Mutating a nanobody against MinC

The target was the septum formation inhibitor MinC from Clostridium, possibly a single domain of it: MRRTVRSGQIINYPGNIVIIGDVNAGSEIYADGNIIVLGALKGYAHAGFGGNSKAIVAAFYLQPEILQIANVMTRSPEGSDKPQYPEVARVKGGTIIVEPYLPNKFI

The starting binder was this nanobody, numbered sequentially along its chain: QVQLQESGGGLVQAGGSLRLSCVASGRLGDSYTWVWFRQAPGKERKFVAAIRREYTNYAESVKGRFTISRDNAKNTVHLQMNSLKPEDTAVYYCHSSNLPKFLDYWGKGTQVTVSS

This is the structural model for those sequences.
Amino acid sequence: MRRTVRSGQIINYPGNIVIIGDVNAGSEIYADGNIIVLGALKGYAHAGFGGNSKAIVAAFYLQPEILQIANVMTRSPEGSDKPQYPEVARVKGGTIIVEPYLPNKFI
Amino acid sequence: QVQLQESGGGLVQAGGSLRLSCVASGRLGDSYTWVWFRQAPGKERKFVAAIRREYTNYAESVKGRFTISRDNAKNTVHLQMNSLKPEDTAVYYCHSSNLPKFLDYWGKGTQVTVSS
């Protein structure tokens, strides 16, 4: 998908989604699998909609309003610093953790 | 405060059918995601089926046998379970969530027992 997702837009996709562009505040992305944003993710994202707790959410700038992976939800703390590097969110131990993307960490 | 209540569980012979219902005590519009999970004794809770608007998904182990559906007017989600097997024996839980509202709710569960 090669476009900005604007405020008020809702995307539902039965699989993995790659967005080349930004996901603006007030927009919503729902995917059965992974959500990858080659840009800023500032809206709402729900990966692993069908219960896939191994789904991830990744972005060049991961700044979601609210993030959900499978049945696990988290909210960005107000006043969080802007990301300085790409980040990946995943479920670990029943909670969503956010880690920097490190190119050789998962090879 | 919204409460979810499951019903329709019980004892059934293998090959039989059951229809589970999950009713919300308050209005939950069509933007909510509804999920059925199940948990056998001593096992982790596992995904069964999900619905949001017209989008559905199923665990591979239940595809073709189970059907999830939603009745928005009655704030109810159903799970039609056909061709039941002993391995389907579990407590079935209903979960509903709304991402933009940062809300989710769990039901208390309903027992399904499939005998040989």

Nothing was measured at the bench; every structure and every effect on binding was predicted by a model.

1. We began with R53Y, L99N, F102I and L103F. In the binder's CDR3, L99 lay against target Y30, Y44, A45, H46 and I66, and F102 against target I66, M73, T74 and R75. Binder R53 and L103 only grazed target I10 and M73, respectively. Predicted association was strongly disfavored relative to the starting design, which remained our working design. The model could not place the variant reliably. Disturbing the well-embedded L99 and F102 was a plausible cause, though the mutations were not separated.

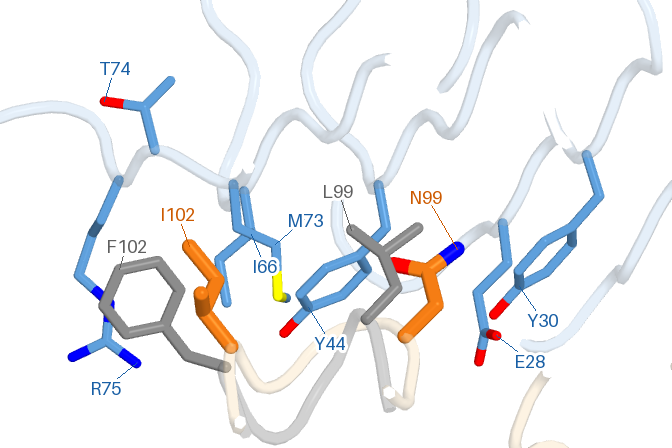
L99N and F102I are overlaid on the earlier pose near target Y30, Y44, I66 and M73, with old side chains gray, new ones orange and target residues blue. Only one of the repeated predictions is pictured each time, with dashes for its possible hydrogen bonds; the text counts only contacts that most of the models share.

2. Next came Y55Q in CDR2, where the tyrosine rested against target N12 and F49. The model reported impaired binding, so we kept the tyrosine. Glutamine still touched F49 and hydrogen-bonded to target D32, but lost N12. A neutral hydrogen bond apparently did not repay the loss of the ring's broad surface.

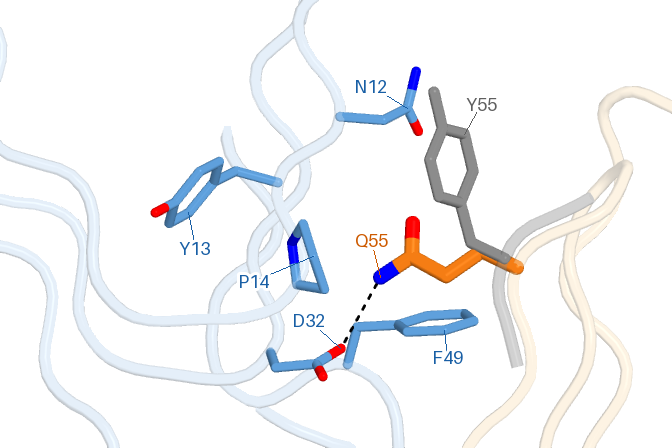
Y55Q is shown with target N12, D32 and F49.

3. This step combined R52T, L99F, P100R and F102V. Binder R52 hydrogen-bonded to target N12 and leaned on Y30 and F49, while binder P100 met target E28 and Y44; L99 and F102 sat as before. The prediction amounted to a large setback, and the set was dropped. No dependable pose emerged. The replacements at 99 and 102 were still hydrophobic, so shape may have mattered, but the other mutations could equally have been responsible.

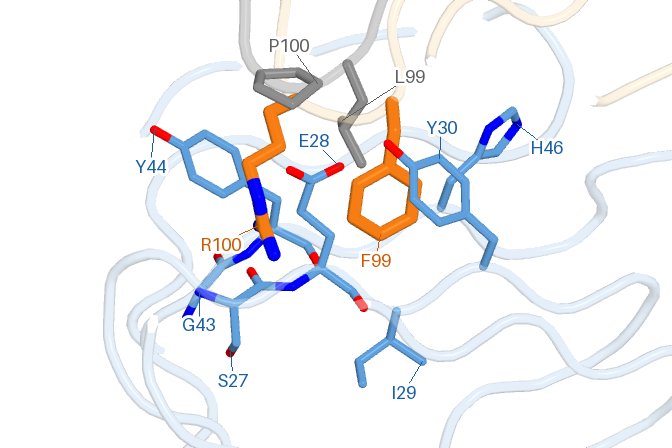
L99F and P100R are overlaid on the earlier pose near target E28, Y30, Y44 and H46.

4. We then tried Y55R, S97N, P100K and L103A. Binder Y55 touched target N12 and F49, S97 hydrogen-bonded to target Q68, P100 lay against target E28 and Y44, and L103 brushed target M73. Adding these mutations was expected to tighten binding, and the variant became the working design. R55 formed a salt bridge with target D32 and touched P14 and F49. K100 kept the proline's partners and added a salt bridge to E28, while N97 retained the Q68 bond and A103 stayed marginal. Elsewhere, binder D104 gained contact with M73, but the binder lost R52's bond to N12, A50's contact with F49 and N57's with target G50. Pairing positive side chains with the target's acids probably helped, though this step could not apportion credit.

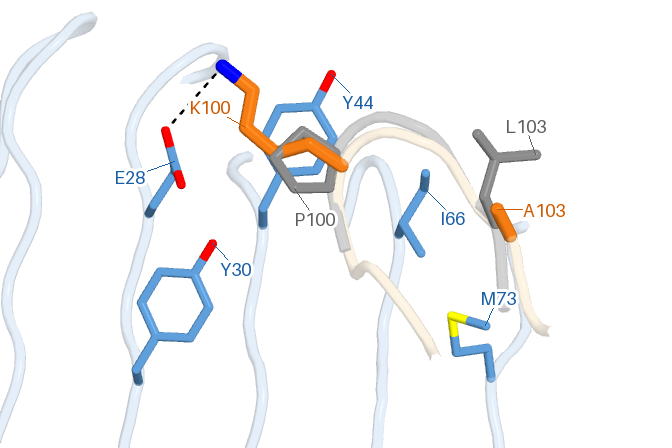
P100K and L103A are shown with target E28, Y44 and M73.

5. Here the mutations were N97K, L99Q, F102Y and A103V, all in CDR3. N97 had bonded to target Q68, L99 and F102 had covered the surfaces around target I66, and A103 had skimmed target M73. Predicted engagement faded sharply, and we moved on without them. The complex was too uncertain to read. Bringing polar groups onto largely hydrophobic surfaces may have been costly, as may replacing the Q68 partner.

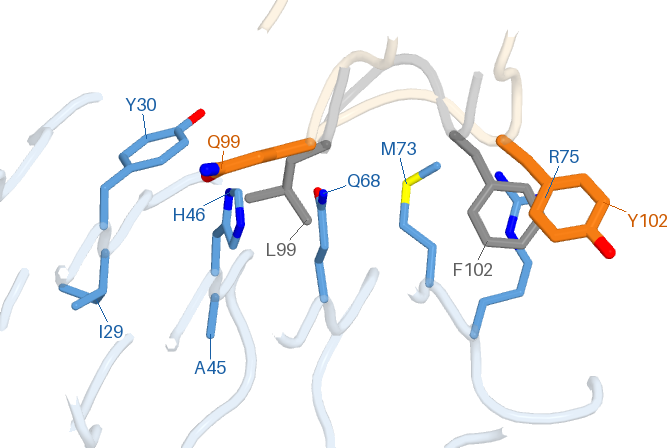
L99Q and F102Y are overlaid on the earlier pose near target Y30, H46, M73 and R75.

6. N98H changed a CDR3 residue that only brushed target Q68 and M73. Computed affinity increased over the working design, and the histidine was carried forward. It touched the same residues just as lightly, while binder A50 regained contact with target F49. The local contacts did not explain the gain.

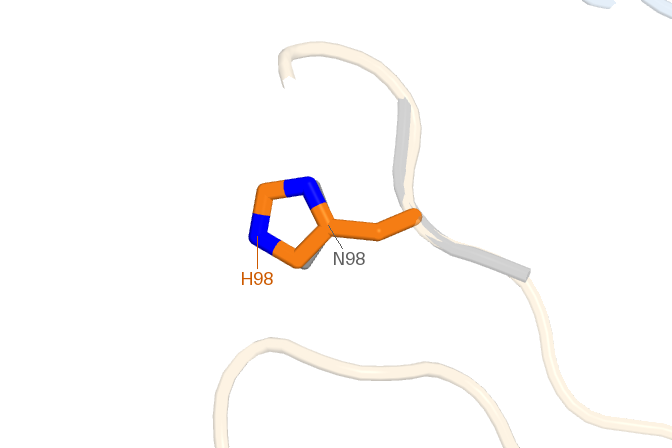
N98H is shown with no target residue close enough to be drawn.

7. With I51L we returned to CDR2, where the isoleucine hardly reached target F49. Predicted association was on par with the working design, which kept I51. Leucine made the same faint contact, as one might expect for a similar side chain with little part in the interface.

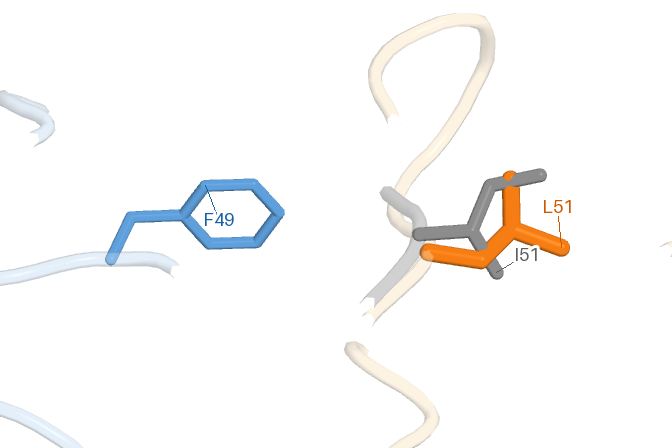
I51L is shown with target F49.

8. Then came N57Y. This CDR2 asparagine hydrogen-bonded to target D32 and to the backbone of F49, and nestled against F49 and G50. The model indicated severely impaired binding, so N57 stayed. It offered no trustworthy pose for the variant. A bulky ring probably could neither fit that space nor reproduce the small amide's hydrogen bonds.

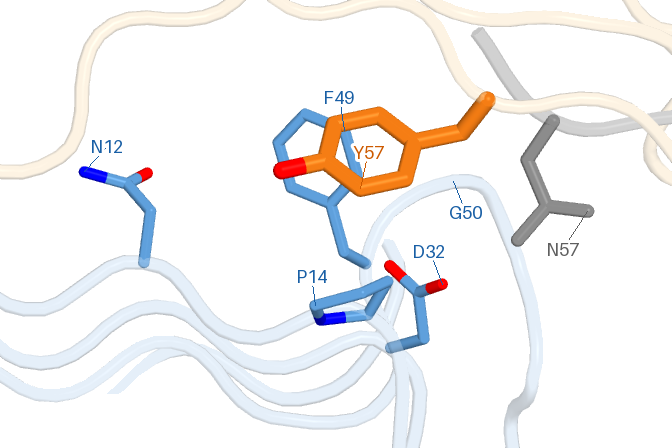
N57Y is shown with target D32, F49 and G50.

9. F102D replaced the CDR3 ring lying across target I66, M73, T74 and R75. In predicted terms this was a major setback, and it was discarded. No reliable placement was found, despite the nearby R75 as a possible charge partner. Because this mutation stood alone, it implicated position 102 directly: a short, charged side chain presumably could not replace the ring's nonpolar contact.

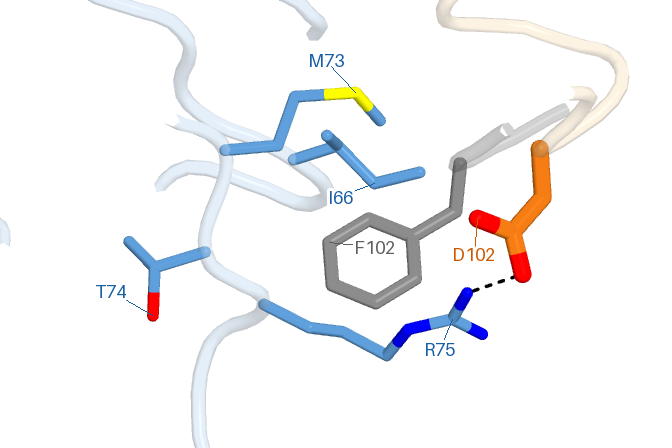
F102D is shown with target I66, M73, T74 and R75.

10. We next combined I51W, N57Y, F102Y and A103S. Binder I51 and A103 were peripheral, whereas N57 bonded to target D32 and F49, and F102 covered the patch around target M73. Together the mutations were expected to make binding much weaker, and none was kept. The pose was unresolved. N57Y had produced such a result alone, so we learned little about the rest, including tyrosine at 102.

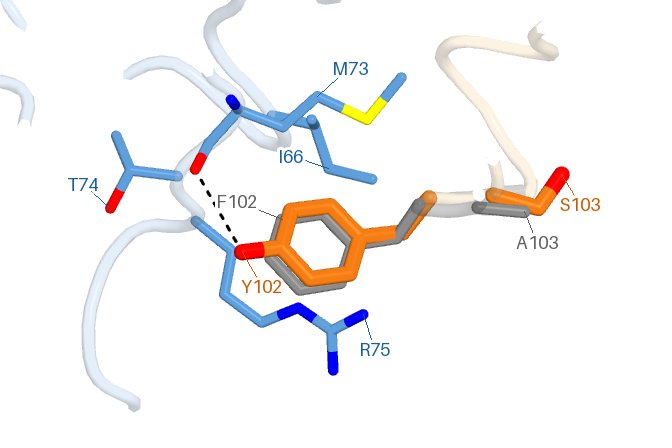
F102Y and A103S are shown with target I66, M73, T74 and R75.

11. A50S added a hydroxyl to the CDR2 alanine that sat against target F49. Modelled engagement faded, and the working design retained alanine. Serine only skimmed target F49 and G50. A small nonpolar group seemed to suit that aromatic neighbor better than a polar one.

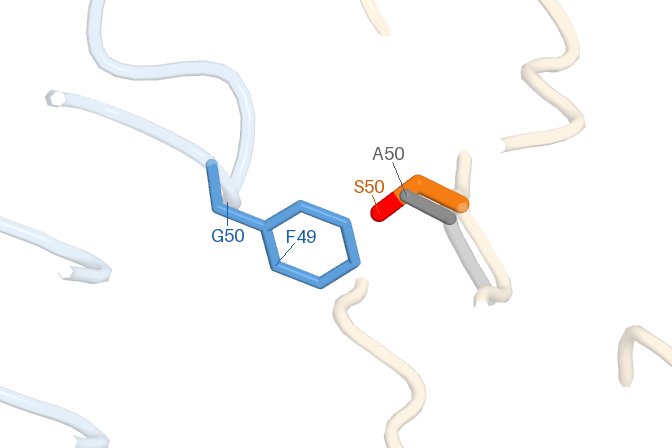
A50S is shown with target F49 and G50.

12. This step brought together A50V, I51L, N57L and F102Q. Binder A50 touched target F49, I51 grazed it, N57 bonded to its backbone and to target D32, and F102 lay over the M73 patch. Predicted affinity fell far below that of the working design, which stood. There was no credible pose to inspect. I51L had been neutral alone, so suspicion fell on the lost hydrogen bonds at 57, the lost ring at 102 or crowding at 50.

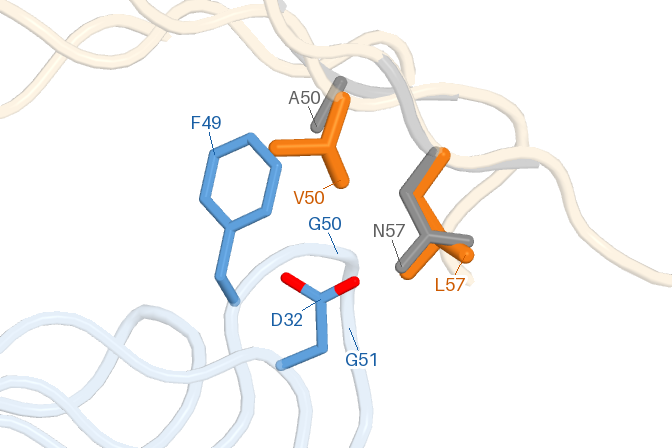
N57L and A50V are overlaid on the earlier pose near target D32, F49, G50 and G51.

13. D104T altered a CDR3 aspartate resting against target M73. Association was predicted to be about level with the working design, so we stayed with aspartate. Threonine preserved the contact, suggesting that it did not depend on a negative charge.

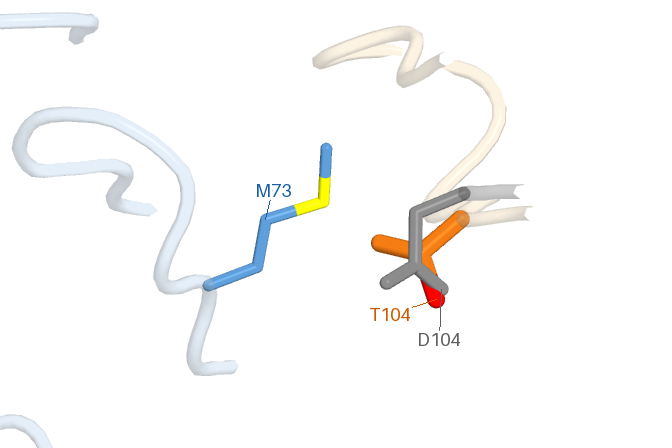
D104T is shown with target M73.

14. T56I changed a CDR2 threonine in only glancing contact with target F49. The model returned improved binding, and this variant became the working design. Isoleucine touched F49 no more substantially, so the contacts gave no explanation. An effect on the loop between binder R55 and N57 was conceivable, but unshown.

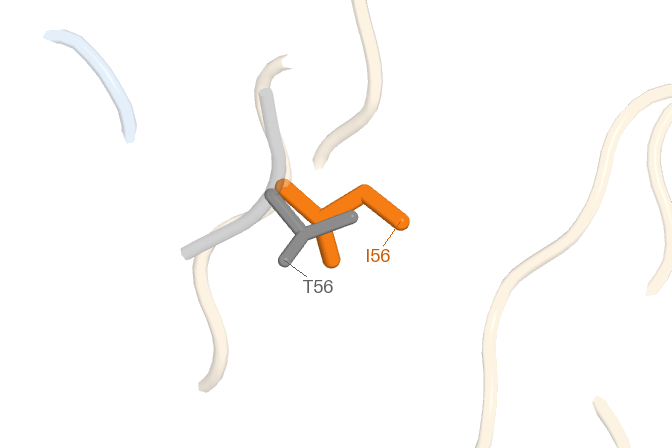
T56I is shown with no target residue near enough to be drawn.

15. K100P restored the original proline in place of the lysine that touched target Y44 and formed a salt bridge with E28. The computed verdict was a large setback, and lysine stayed. Proline still met both residues, and binder L99 even picked up target M73, but the salt bridge was gone. This isolated one mutation from step 4 and suggested that the charge pair mattered, although proline's rigid backbone may also have contributed.

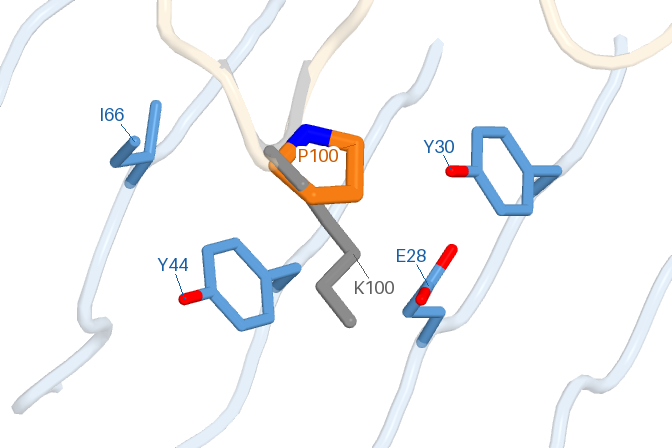
K100P is shown with target E28, Y30, Y44 and I66.

16. We went on to R55K, N97I, L99M and F102H. By now binder R55 hydrogen-bonded to target N12, paired with D32 and touched F49. N97 bonded to target Q68, and L99 and F102 flanked target I66. The set was expected to weaken binding greatly and was left behind. The model settled on no convincing pose. Keeping the charge at 55 and hydrophobicity at 99 was not enough, perhaps because isoleucine could not bond to Q68 and histidine was more polar than phenylalanine.

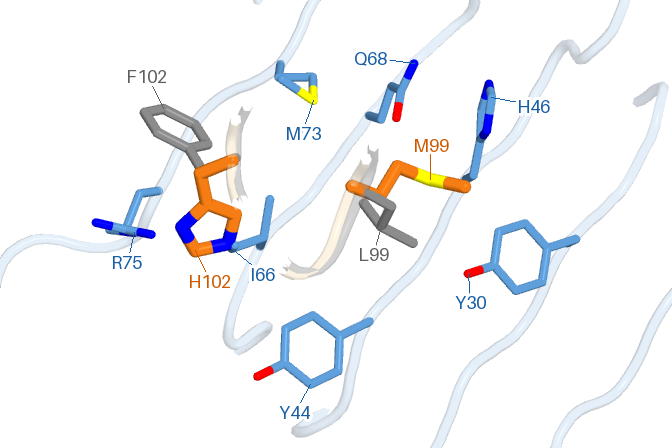
L99M and F102H are overlaid on the earlier pose near target Y44, H46, I66 and M73.

17. Then we tried R52L, L99P, K101E and F102A. Binder R52 now hydrogen-bonded to target Y30 and lay against Y30 and F49. L99 and F102 held their usual places, and K101 had no lasting target contact. Predicted engagement dropped steeply, leaving the working design unchanged. The variant could not be positioned with confidence. Shrinking both hydrophobic side chains while removing R52's hydrogen bond probably sacrificed too much, though no single cause was isolated.

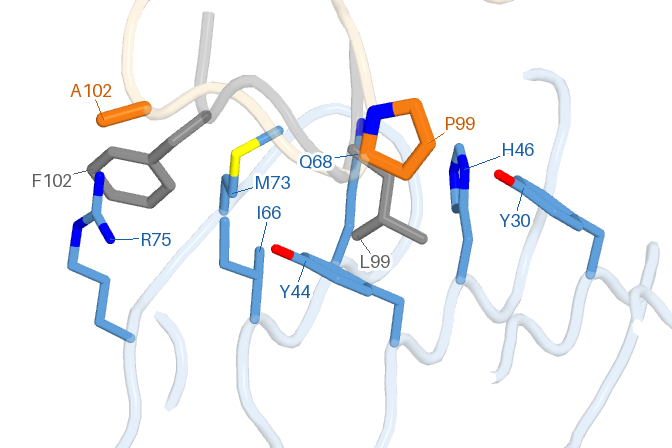
L99P and F102A are shown with target Y30, Y44, I66 and M73.

The best design overall came from step 14 and carried Y55R, T56I, S97N, N98H, P100K and L103A. It was predicted to bind far better than the start, through a confidently modelled interface.

Its sequence was: QVQLQESGGGLVQAGGSLRLSCVASGRLGDSYTWVWFRQAPGKERKFVAAIRRERINYAESVKGRFTISRDNAKNTVHLQMNSLKPEDTAVYYCHSNHLKKFADYWGKGTQVTVSS

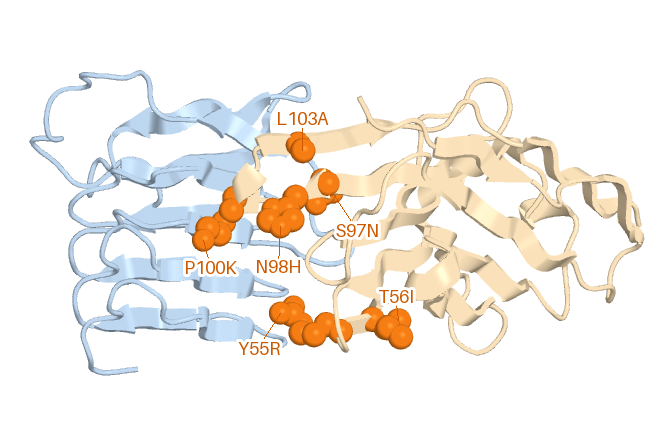
The whole final complex is shown with the target pale blue, the binder pale orange and the side chains that differ from the start as orange spheres.

So what did this target want? The predictions favored hydrophobic CDR3 side chains: leucine at 99 against target Y30, Y44, H46 and I66, and phenylalanine at 102 against target I66, M73 and R75. Every variant changing either fared far worse, although only F102D was tested alone. They also favored positive partners for the target's acids, with K100 facing E28 and, on less direct evidence, R55 facing D32.

Around target F49, the favored design had a small nonpolar A50, a compact hydrogen-bonding N57, and R52 reaching to target Y30. Binder N97 supplied a hydrogen bond to target Q68, while the untested T33, F37 and F47 completed the interface. H98 and I56 were favored for unclear reasons, and positions 51 and 104 tolerated modest swaps. The things to avoid, by these predictions, were an acid at 102, a bulky ring at 57, proline at 100, serine at 50 and glutamine at 55.